# Side-chain replacements in a nanobody against a gamma-glutamylcyclotransferase-like protein

The target was a gamma-glutamylcyclotransferase AIG2-like domain-containing protein from Myxococcia.

Target sequence: MKRALDWIALYGSLMRGLGGMNSLGISDRMRYVGPCICAGELFDLGGYPGLRLGEARVVGELYAILDPQVLEILDEFEGFDPERPRESLYLRERTDLIDPPQMRAWVYRYNHVPDARARIGSGDWRAHLHSRSGT

Starting nanobody, numbered sequentially along the chain: QVQLVESGGGLVQAGGSLRLSCAASGFTSRRAIFWWYRQAPGKEREWVAAISLKSGRTWYADSVKGRFTISRDNAKNTVYLQMNSLKPEDTAVYYCNVFVFSGHRITGSYWGQGTQVTVSA

Co-folded model of the target and the binder:
């Protein structure tokens, strides 16, 4: 069994059942570990989410990274360029998870100031999508 | 409607070469990643190579590194897979896939019909 090279918390379209991870071709190079809670605030950026680091709770999924190319592919999808961080749409940063405790993971945080009215109070992208499609 | 059409497959002796083409139409996003996948009989589909439309960065499965090269021609809206030093284990149906996104909104993932590559001993 492959050992994890690193850990990442996903809170948006790449979570299980939303189709993004399979469509992006990385599902067999990552291993689902379980649910997680990131410290921050979640925003609806027009059909996709963005996280800003902070004190509130954001619902996510924790994954083990089994292949270093996964982070490069995710960087391309998220618009993170380590050579041009100021021009990046998201930044990839390590963060301490609220849950599981004492777990550090990569997270993509939104690199711009979102409209405060776009805040998702629940911090839960999956639930947010469900409530919009249900009404 | 996004459409992908693969071509270039065929029968080749081990050690030979083939070039696959994937002609794409029907999307306007410059944010896309093209993938080549393959599926041999009785096996799961596996990715082989990928290229970002925007950056031109490329990625390869370990089994094909040094032998296969993915490339793009933006003027023809076409992605290529140059396959050199072919081995019988490269025998599979090869599929082109494009993953398209806009402002980090996933807009779709689209597949071609596939093209057969057969490598004889």
């Amino acid at each position: 069994m492959k050992r994890a090279l690193d850990w990442i918390a996903l809170y948006g379209s790449l979570m299980r059942g939303l189709g993004g991870m399979n469509s992006l071709g990385i599902s067999d190079r990552m291993r689902y570990v379980g649910p997680c809670i990131c410290a921050g605030e979640l925003f609806d950026l027009g059909g996709y989410p963005g996280l800003r680091l902070g004190e509130a709770r954001v619902v996510g999924e924790l994954y083990a990274i089994l292949d270093p190319q996964v982070l490069e592919i995710l960087d391309e999808f998220e618009g993170f360029d380590p050579e041009r961080p100021r021009e990046s749409l998201y930044l990839r940063e390590r963060t301490d998870l609220i849950d599981p405790p004492q777990m550090r993971a990569w997270v993509y945080r939104y690199n711009h100031v979102p409209d405060a009215r776009a805040r998702i109070g629940s911090g839960d992208w999956r639930a947010h999508l469900h409530s919009r499609s249900g009404t | 409607q996004v459409q992908l059409v693969e071509s270039g497959g065929g029968l080749v002796q081990a050690g030979g070469s083939l070039r696959l083409s994937c002609a794409a139409s029907g999307f306007t996003s410059r944010r896309a990643i093209f993938w080549w996948y393959r599926q041999a009989p009785g096996k799961e589909r596996e990715w082989v190579a990928a290229i970002s439309l925007k950056s031109g960065r490329t990625w390869y499965a370990d089994s094909v590194k040094g032998r296969f090269t993915i490339s793009r021609d933006n003027a023809k809206n076409t992605v290529y897979l140059q396959m050199n030093s072919l081995k019988p284990e490269d025998t599979a149906v090869y599929y082109c896939n494009v993953f398209v996104f806009s402002g980090h909104r996933i807009t779709g993932s689209y597949w071609g019909q596939g093209t057969q590559v057969t490598v004889s001993a």

All structures and binding effects described here came from computation, and none was measured.

(1) The first design replaced H with W at position 104 and S with R at position 109, both in the binder's CDR3 loop. In the prediction, it behaved as a severely compromised binder, and the starting nanobody remained the best design so far. H104 had lain among target Y48, F77, E78 and Y90, and S109 against target S23. The variant could not be placed reliably on the target, so its contacts were unknown. Tryptophan may have been too large for the space that held histidine, but its effect could not be separated from that of the arginine.

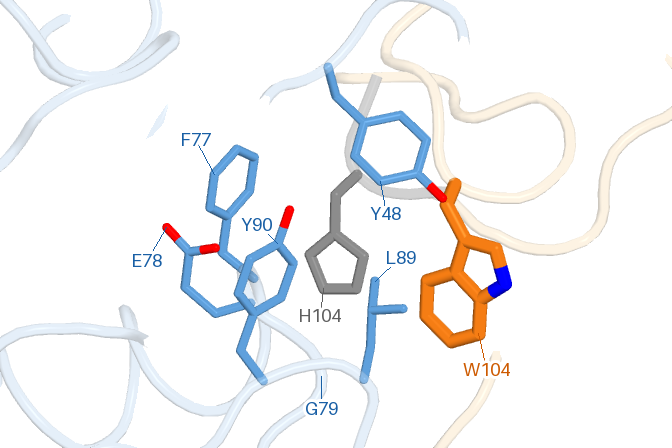
H to W at position 104, with the old side chain in gray, the new one in orange and target residues, including Y48, F77, E78 and Y90, in blue. Only one of the repeated predictions is pictured each time, with dashes for its possible hydrogen bonds; the text counts only contacts that most of the models share.

(2) The design with R to K at position 57, in CDR2, and S to Y at position 109 was expected to bind about as well as the best design so far, and was not kept. R57 had formed a salt bridge with target E72, whereas the shorter lysine only grazed target E76. Y109 rested on target S23, as the serine had. Either both changes mattered little, or the larger ring made up for the lost salt bridge.

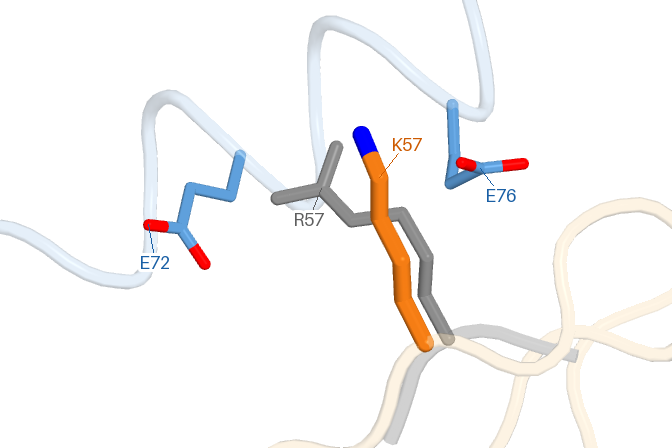
R to K at position 57, shown with target E72 and E76.

(3) Under F to Y at position 101 and I to L at position 106, both in CDR3, the modelled interface became weaker, and the pair was dropped. Y101 still met target F77. L106 kept the isoleucine's contacts with target G20 and F77 and also reached S13, while binder S55 gained a backbone hydrogen bond to target E76. These contacts did not explain the loss, although the added hydroxyl or the shifted branch point may have fitted less well around target F77.

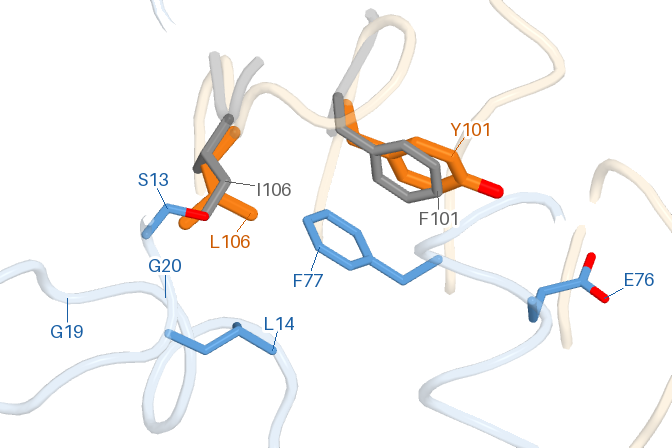
F to Y at position 101 and I to L at position 106, shown with target S13, G20, E76 and F77.

(4) Introduced into CDR3, F to V at position 101 and R to M at position 105 lowered the predicted affinity, and neither was retained. The small valine made no lasting contact where phenylalanine had met target F77, and M105 lay against target G47 instead of Y48. Binder D62 also came near target D67, bringing like charges together. Lost packing against the target's aromatic rings was a plausible cause, but the share of each replacement was unknown.

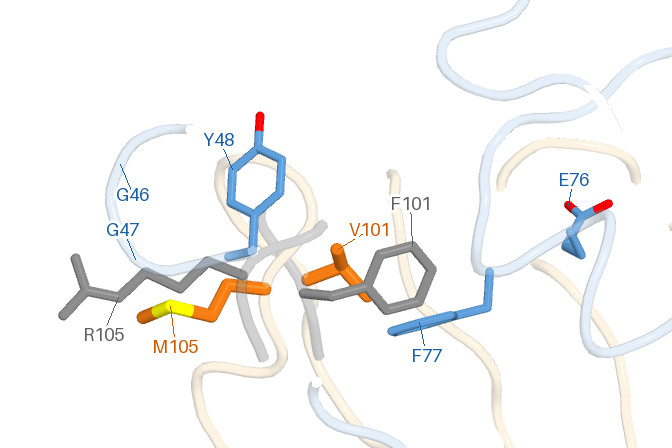
F to V at position 101 and R to M at position 105, shown with target G47, Y48 and F77.

(5) The variant with only R to I at position 57 behaved in the model as a poorer binder than the best design so far and was set aside. The salt bridge to target E72 disappeared, and isoleucine merely brushed target E76. Lysine had also lost that bridge without an overall penalty, though alongside another replacement. A positive charge beside these glutamates may therefore have mattered more than the particular bridge.

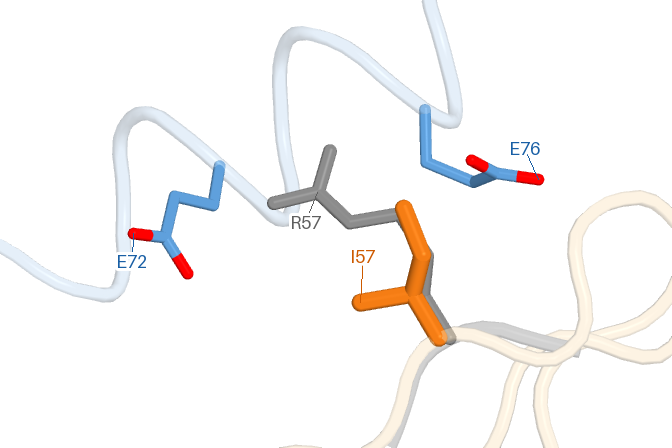
R to I at position 57, shown with target E72 and E76.

(6) The mutant with S to N at position 109 was predicted to bind much as the best design so far did, and serine stayed. Asparagine formed a hydrogen bond with target S23, where serine had simply packed. Polar groups give up bonds to water when they pair with each other, which may be why the new bond brought no clear gain.

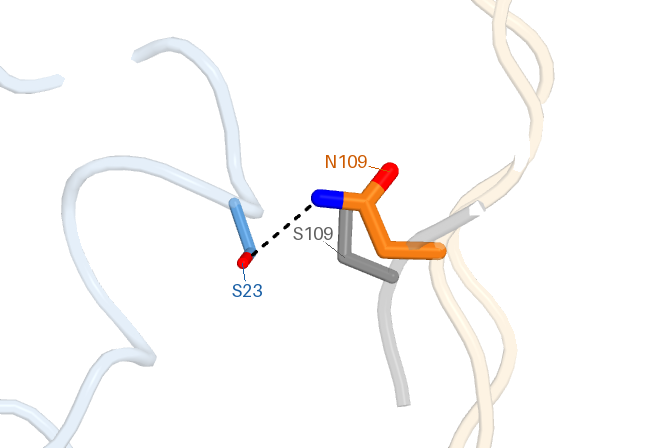
S to N at position 109, shown with target S23.

(7) With F to D at position 101 and G to A at position 103, both in CDR3, the computed interface became far weaker, and the design was discarded. No dependable binding arrangement emerged. Aspartate put a negative charge in place of the ring that had met target F77, near the acidic target E76, and was probably ill suited there. G103 had made no stable contact, but glycine permits backbone shapes that alanine disfavors, so either change could have contributed.

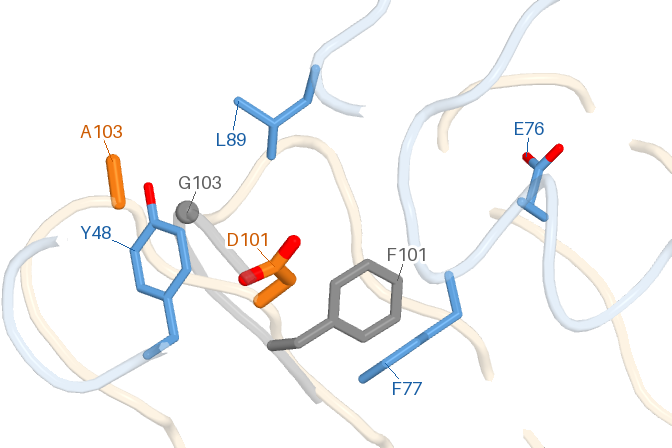
F to D at position 101 and G to A at position 103, shown with target Y48, E76, F77 and L89.

(8) Together, W to S at position 35, in CDR1, and W to H at position 59, in CDR2, gave a greatly reduced predicted affinity and were not carried forward. W35 had covered target L24, G25 and I73. W59 had lain along target Q69, E72, I73 and E76, a helical stretch, and had hydrogen-bonded to E72. With the smaller, polar residues, the binder's position became uncertain. The loss of broad packing surface was a likely cause, but this design did not show which tryptophan mattered.

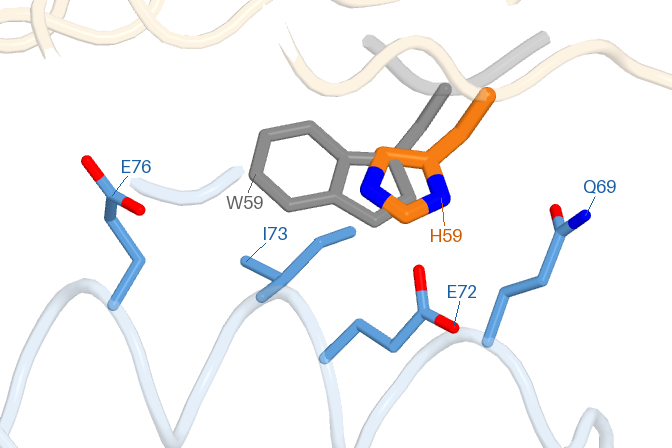
W to H at position 59, shown with target Q69, E72, I73 and E76.

(9) The variant with F to H at position 101 was modelled as a compromised binder, leaving the best design so far unchanged. Histidine still lay against target F77, but its ring is smaller and more polar than that of phenylalanine. Because the replacement stood alone, it suggested that this position favored a nonpolar ring, and that simply keeping the contact was not enough.

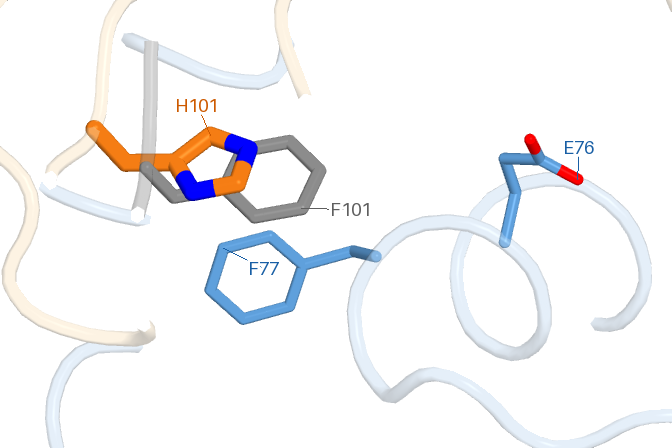
F to H at position 101, shown with target E76 and F77.

(10) The design combining S to R at position 102 and H to Y at position 104, both in CDR3, was expected to bind far less avidly than the best design so far and was rejected. S102 had had no regular partner, while H104 had been flanked by target Y48, F77, E78 and Y90. The new complex was too uncertain to interpret. As in the first design, a larger ring at position 104 accompanied a large loss, but an added arginine again obscured the cause.

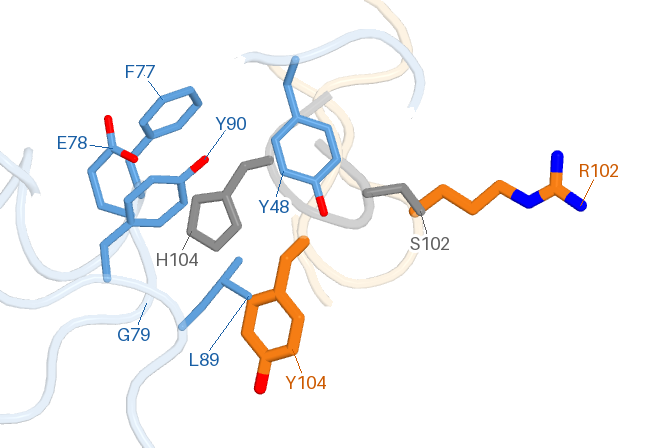
S to R at position 102 and H to Y at position 104, shown with target Y48, F77, E78 and Y90.

(11) Under F to Y at position 99 and H to F at position 104, both in CDR3, the predicted interface became much weaker, and neither was kept. F99 had occupied a largely nonpolar patch formed by target S23, L24 and F77, where a hydroxyl could be costly to bury. No trustworthy placement was obtained for the variant. Tryptophan, tyrosine and phenylalanine at position 104 had now all accompanied large losses, suggesting that bulky rings did not suit the site, although none was tested alone.

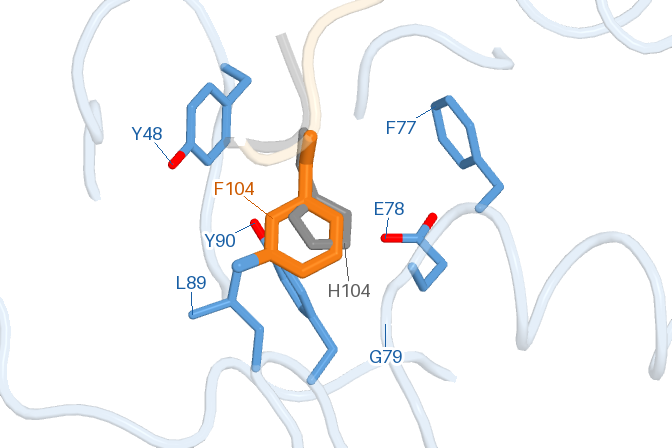
H to F at position 104, shown with target Y48, F77, E78 and Y90.

(12) Introducing S to A at position 52, in CDR2, and S to E at position 102 improved the predicted affinity, and this became the best design so far. A52 stayed against target E76 but gave up the serine's hydrogen bond to it, which was apparently dispensable. E102 made only glancing contact with target Y48, where serine had made nothing lasting. These small changes did not account for the gain, and neither replacement could be credited separately.

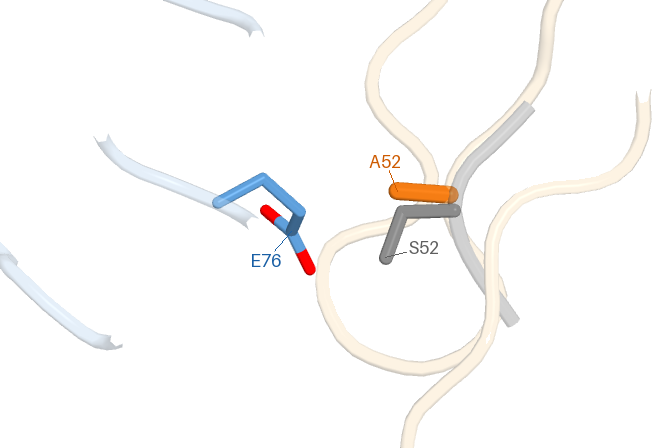
S to A at position 52, shown with target E76.

(13) On that background, the variant with H to Q at position 104 behaved as an improved binder in the prediction and became the best design so far. In the preceding design, H104 had packed against target Y48, E78 and Y90. It had also hydrogen-bonded to target E78, to the backbone of target P49 and, through its own backbone, to target S13. Q104 kept the packing and added target F77, but showed none of those bonds. A flexible polar side chain may have fitted the site more easily than a rigid ring.

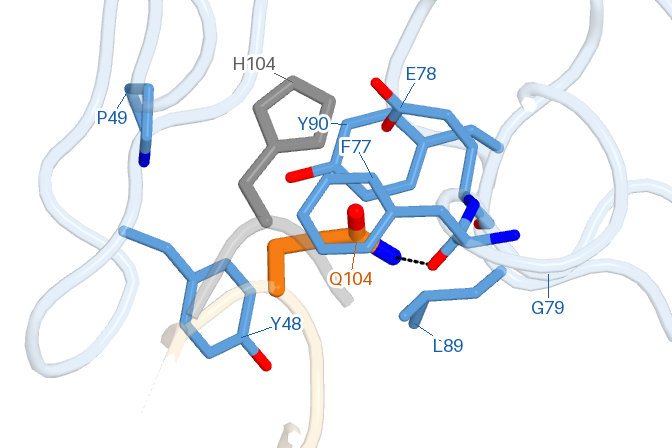
H to Q at position 104, shown with target Y48, P49, F77, E78 and Y90.

(14) The mutant with Q to G at position 104 and R to Q at position 105 was expected to bind about as avidly as the best design so far, which was retained. Glycine only skimmed target Y48, F77 and L89, giving up the glutamine's packing. Q105 lay against target Y48, whereas R105 had hydrogen-bonded to the backbone of target G46. A side chain at position 104 thus appeared unnecessary in this pairing, and avoiding bulk there may have mattered more than filling the site.

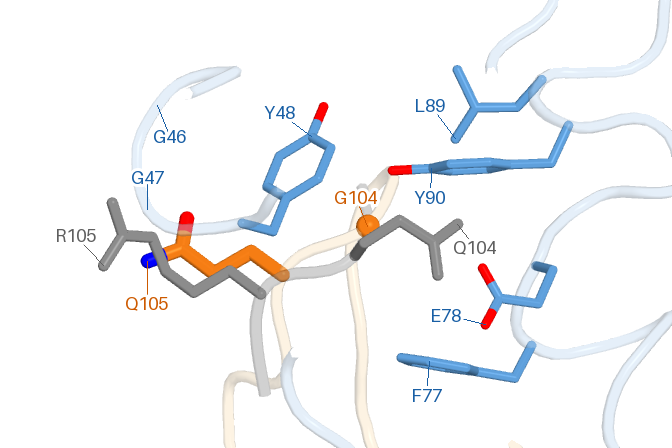
Q to G at position 104 and R to Q at position 105, shown with target G46, Y48, F77 and L89.

(15) With F to L at position 101, the modelled interface became far weaker, and phenylalanine was kept. Leucine still reached target F77, but binder F99 lost its contacts with target L24 and F77, and binder I106 lost target G20. Hydrophobic character alone therefore seemed insufficient. The flat ring of F101 may have held its CDR3 neighbors in position as well as touching the target itself.

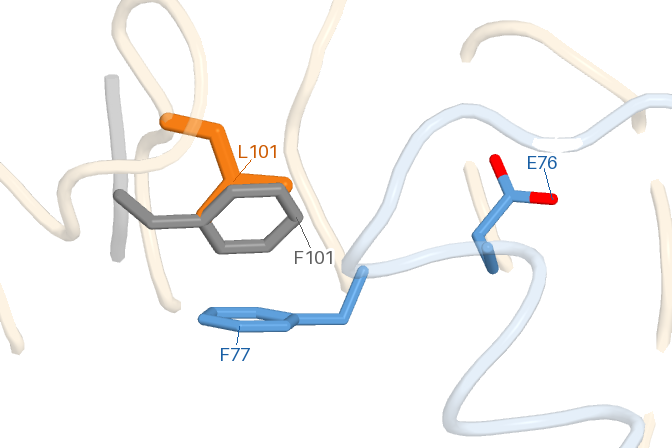
F to L at position 101, shown with target E76 and F77.

(16) On its own, S to A at position 109 gave a sharply lower computed affinity than the best design so far and was not adopted. Both residues made only marginal contact with target S23, so the contacts offered no explanation. Serine and the previously tolerated asparagine and tyrosine all carry a polar group that alanine lacks, but a role for that group remained conjecture.

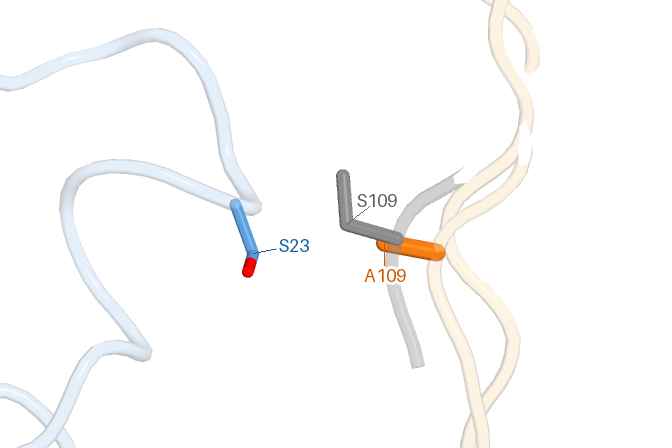
S to A at position 109, shown with target S23.

(17) The variant with W to A at position 35 was predicted to be a better binder than the best design so far and replaced it. Alanine made no persistent contact where tryptophan had covered target L24, G25 and I73. Elsewhere, binder Q104 gained hydrogen bonds to target Y11 and the backbone of target S13, and gained packing against target P49 while leaving F77. Binder R31 lost a hydrogen bond to the backbone of target E76, and binder I106 left target G20. Removing the large ring may have let the binder settle into a better position. The result also cast suspicion on the loss of W59 in the eighth design, although that design had serine at position 35 and a different background.

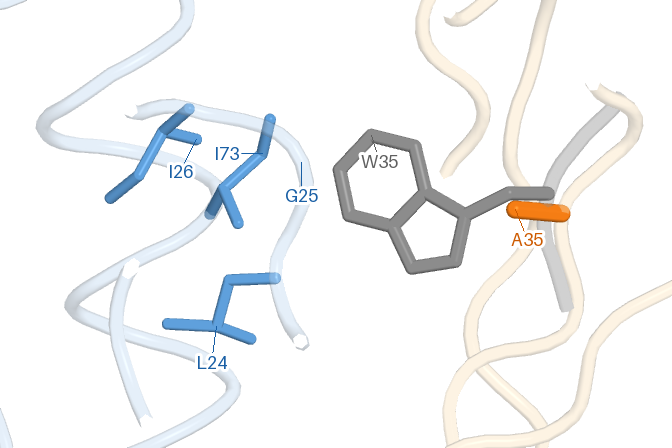
W to A at position 35, shown with target L24, G25, I26 and I73.

The best design overall carried W to A at position 35, S to A at position 52, S to E at position 102 and H to Q at position 104. It was predicted to bind far better than the starting nanobody, and its interface was modelled with confidence.

Final sequence: QVQLVESGGGLVQAGGSLRLSCAASGFTSRRAIFAWYRQAPGKEREWVAAIALKSGRTWYADSVKGRFTISRDNAKNTVYLQMNSLKPEDTAVYYCNVFVFEGQRITGSYWGQGTQVTVSA

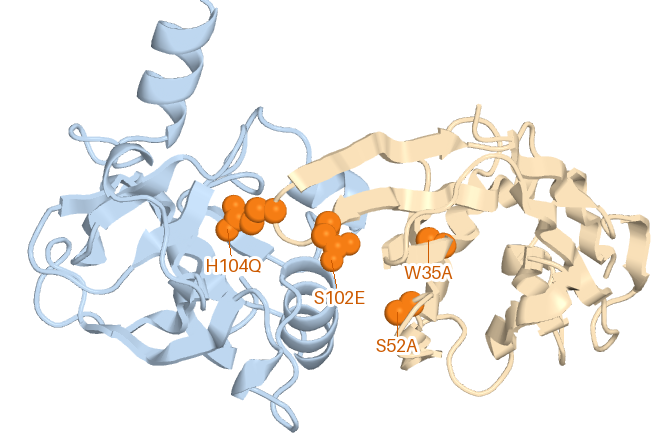
The final complex, with the target in pale blue, the binder in pale orange and the side chains that differ from the start as orange spheres.

Against this target, the predictions favored a nonpolar cluster of binder F99, F101 and I106 around target F77. The evidence was clearest for phenylalanine at position 101: histidine and leucine each lowered predicted binding, as did paired replacements containing tyrosine, valine or aspartate. Along the target helix from Q69 to E76, the favored design kept the broad ring of binder W59 and a positive side chain at position 57, beside target E72. Binder I33, A52 and S55 met target E76, while framework W47 and Y60 met target R29 and Q69, respectively. Of these five positions, only 52 was varied.

At binder position 104, among target Y48, E78 and Y90, the predictions favored a flexible, polar glutamine, and at position 35 they favored alanine over tryptophan. They also favored A52 and E102, which were tested only as a pair. They argued against isoleucine at position 57, alanine at position 109 and, on the evidence of paired replacements, large aromatic rings at position 104. Throughout, the fit of a side chain with its neighbors appeared to be a better guide to predicted binding than the addition of contacts or hydrogen bonds.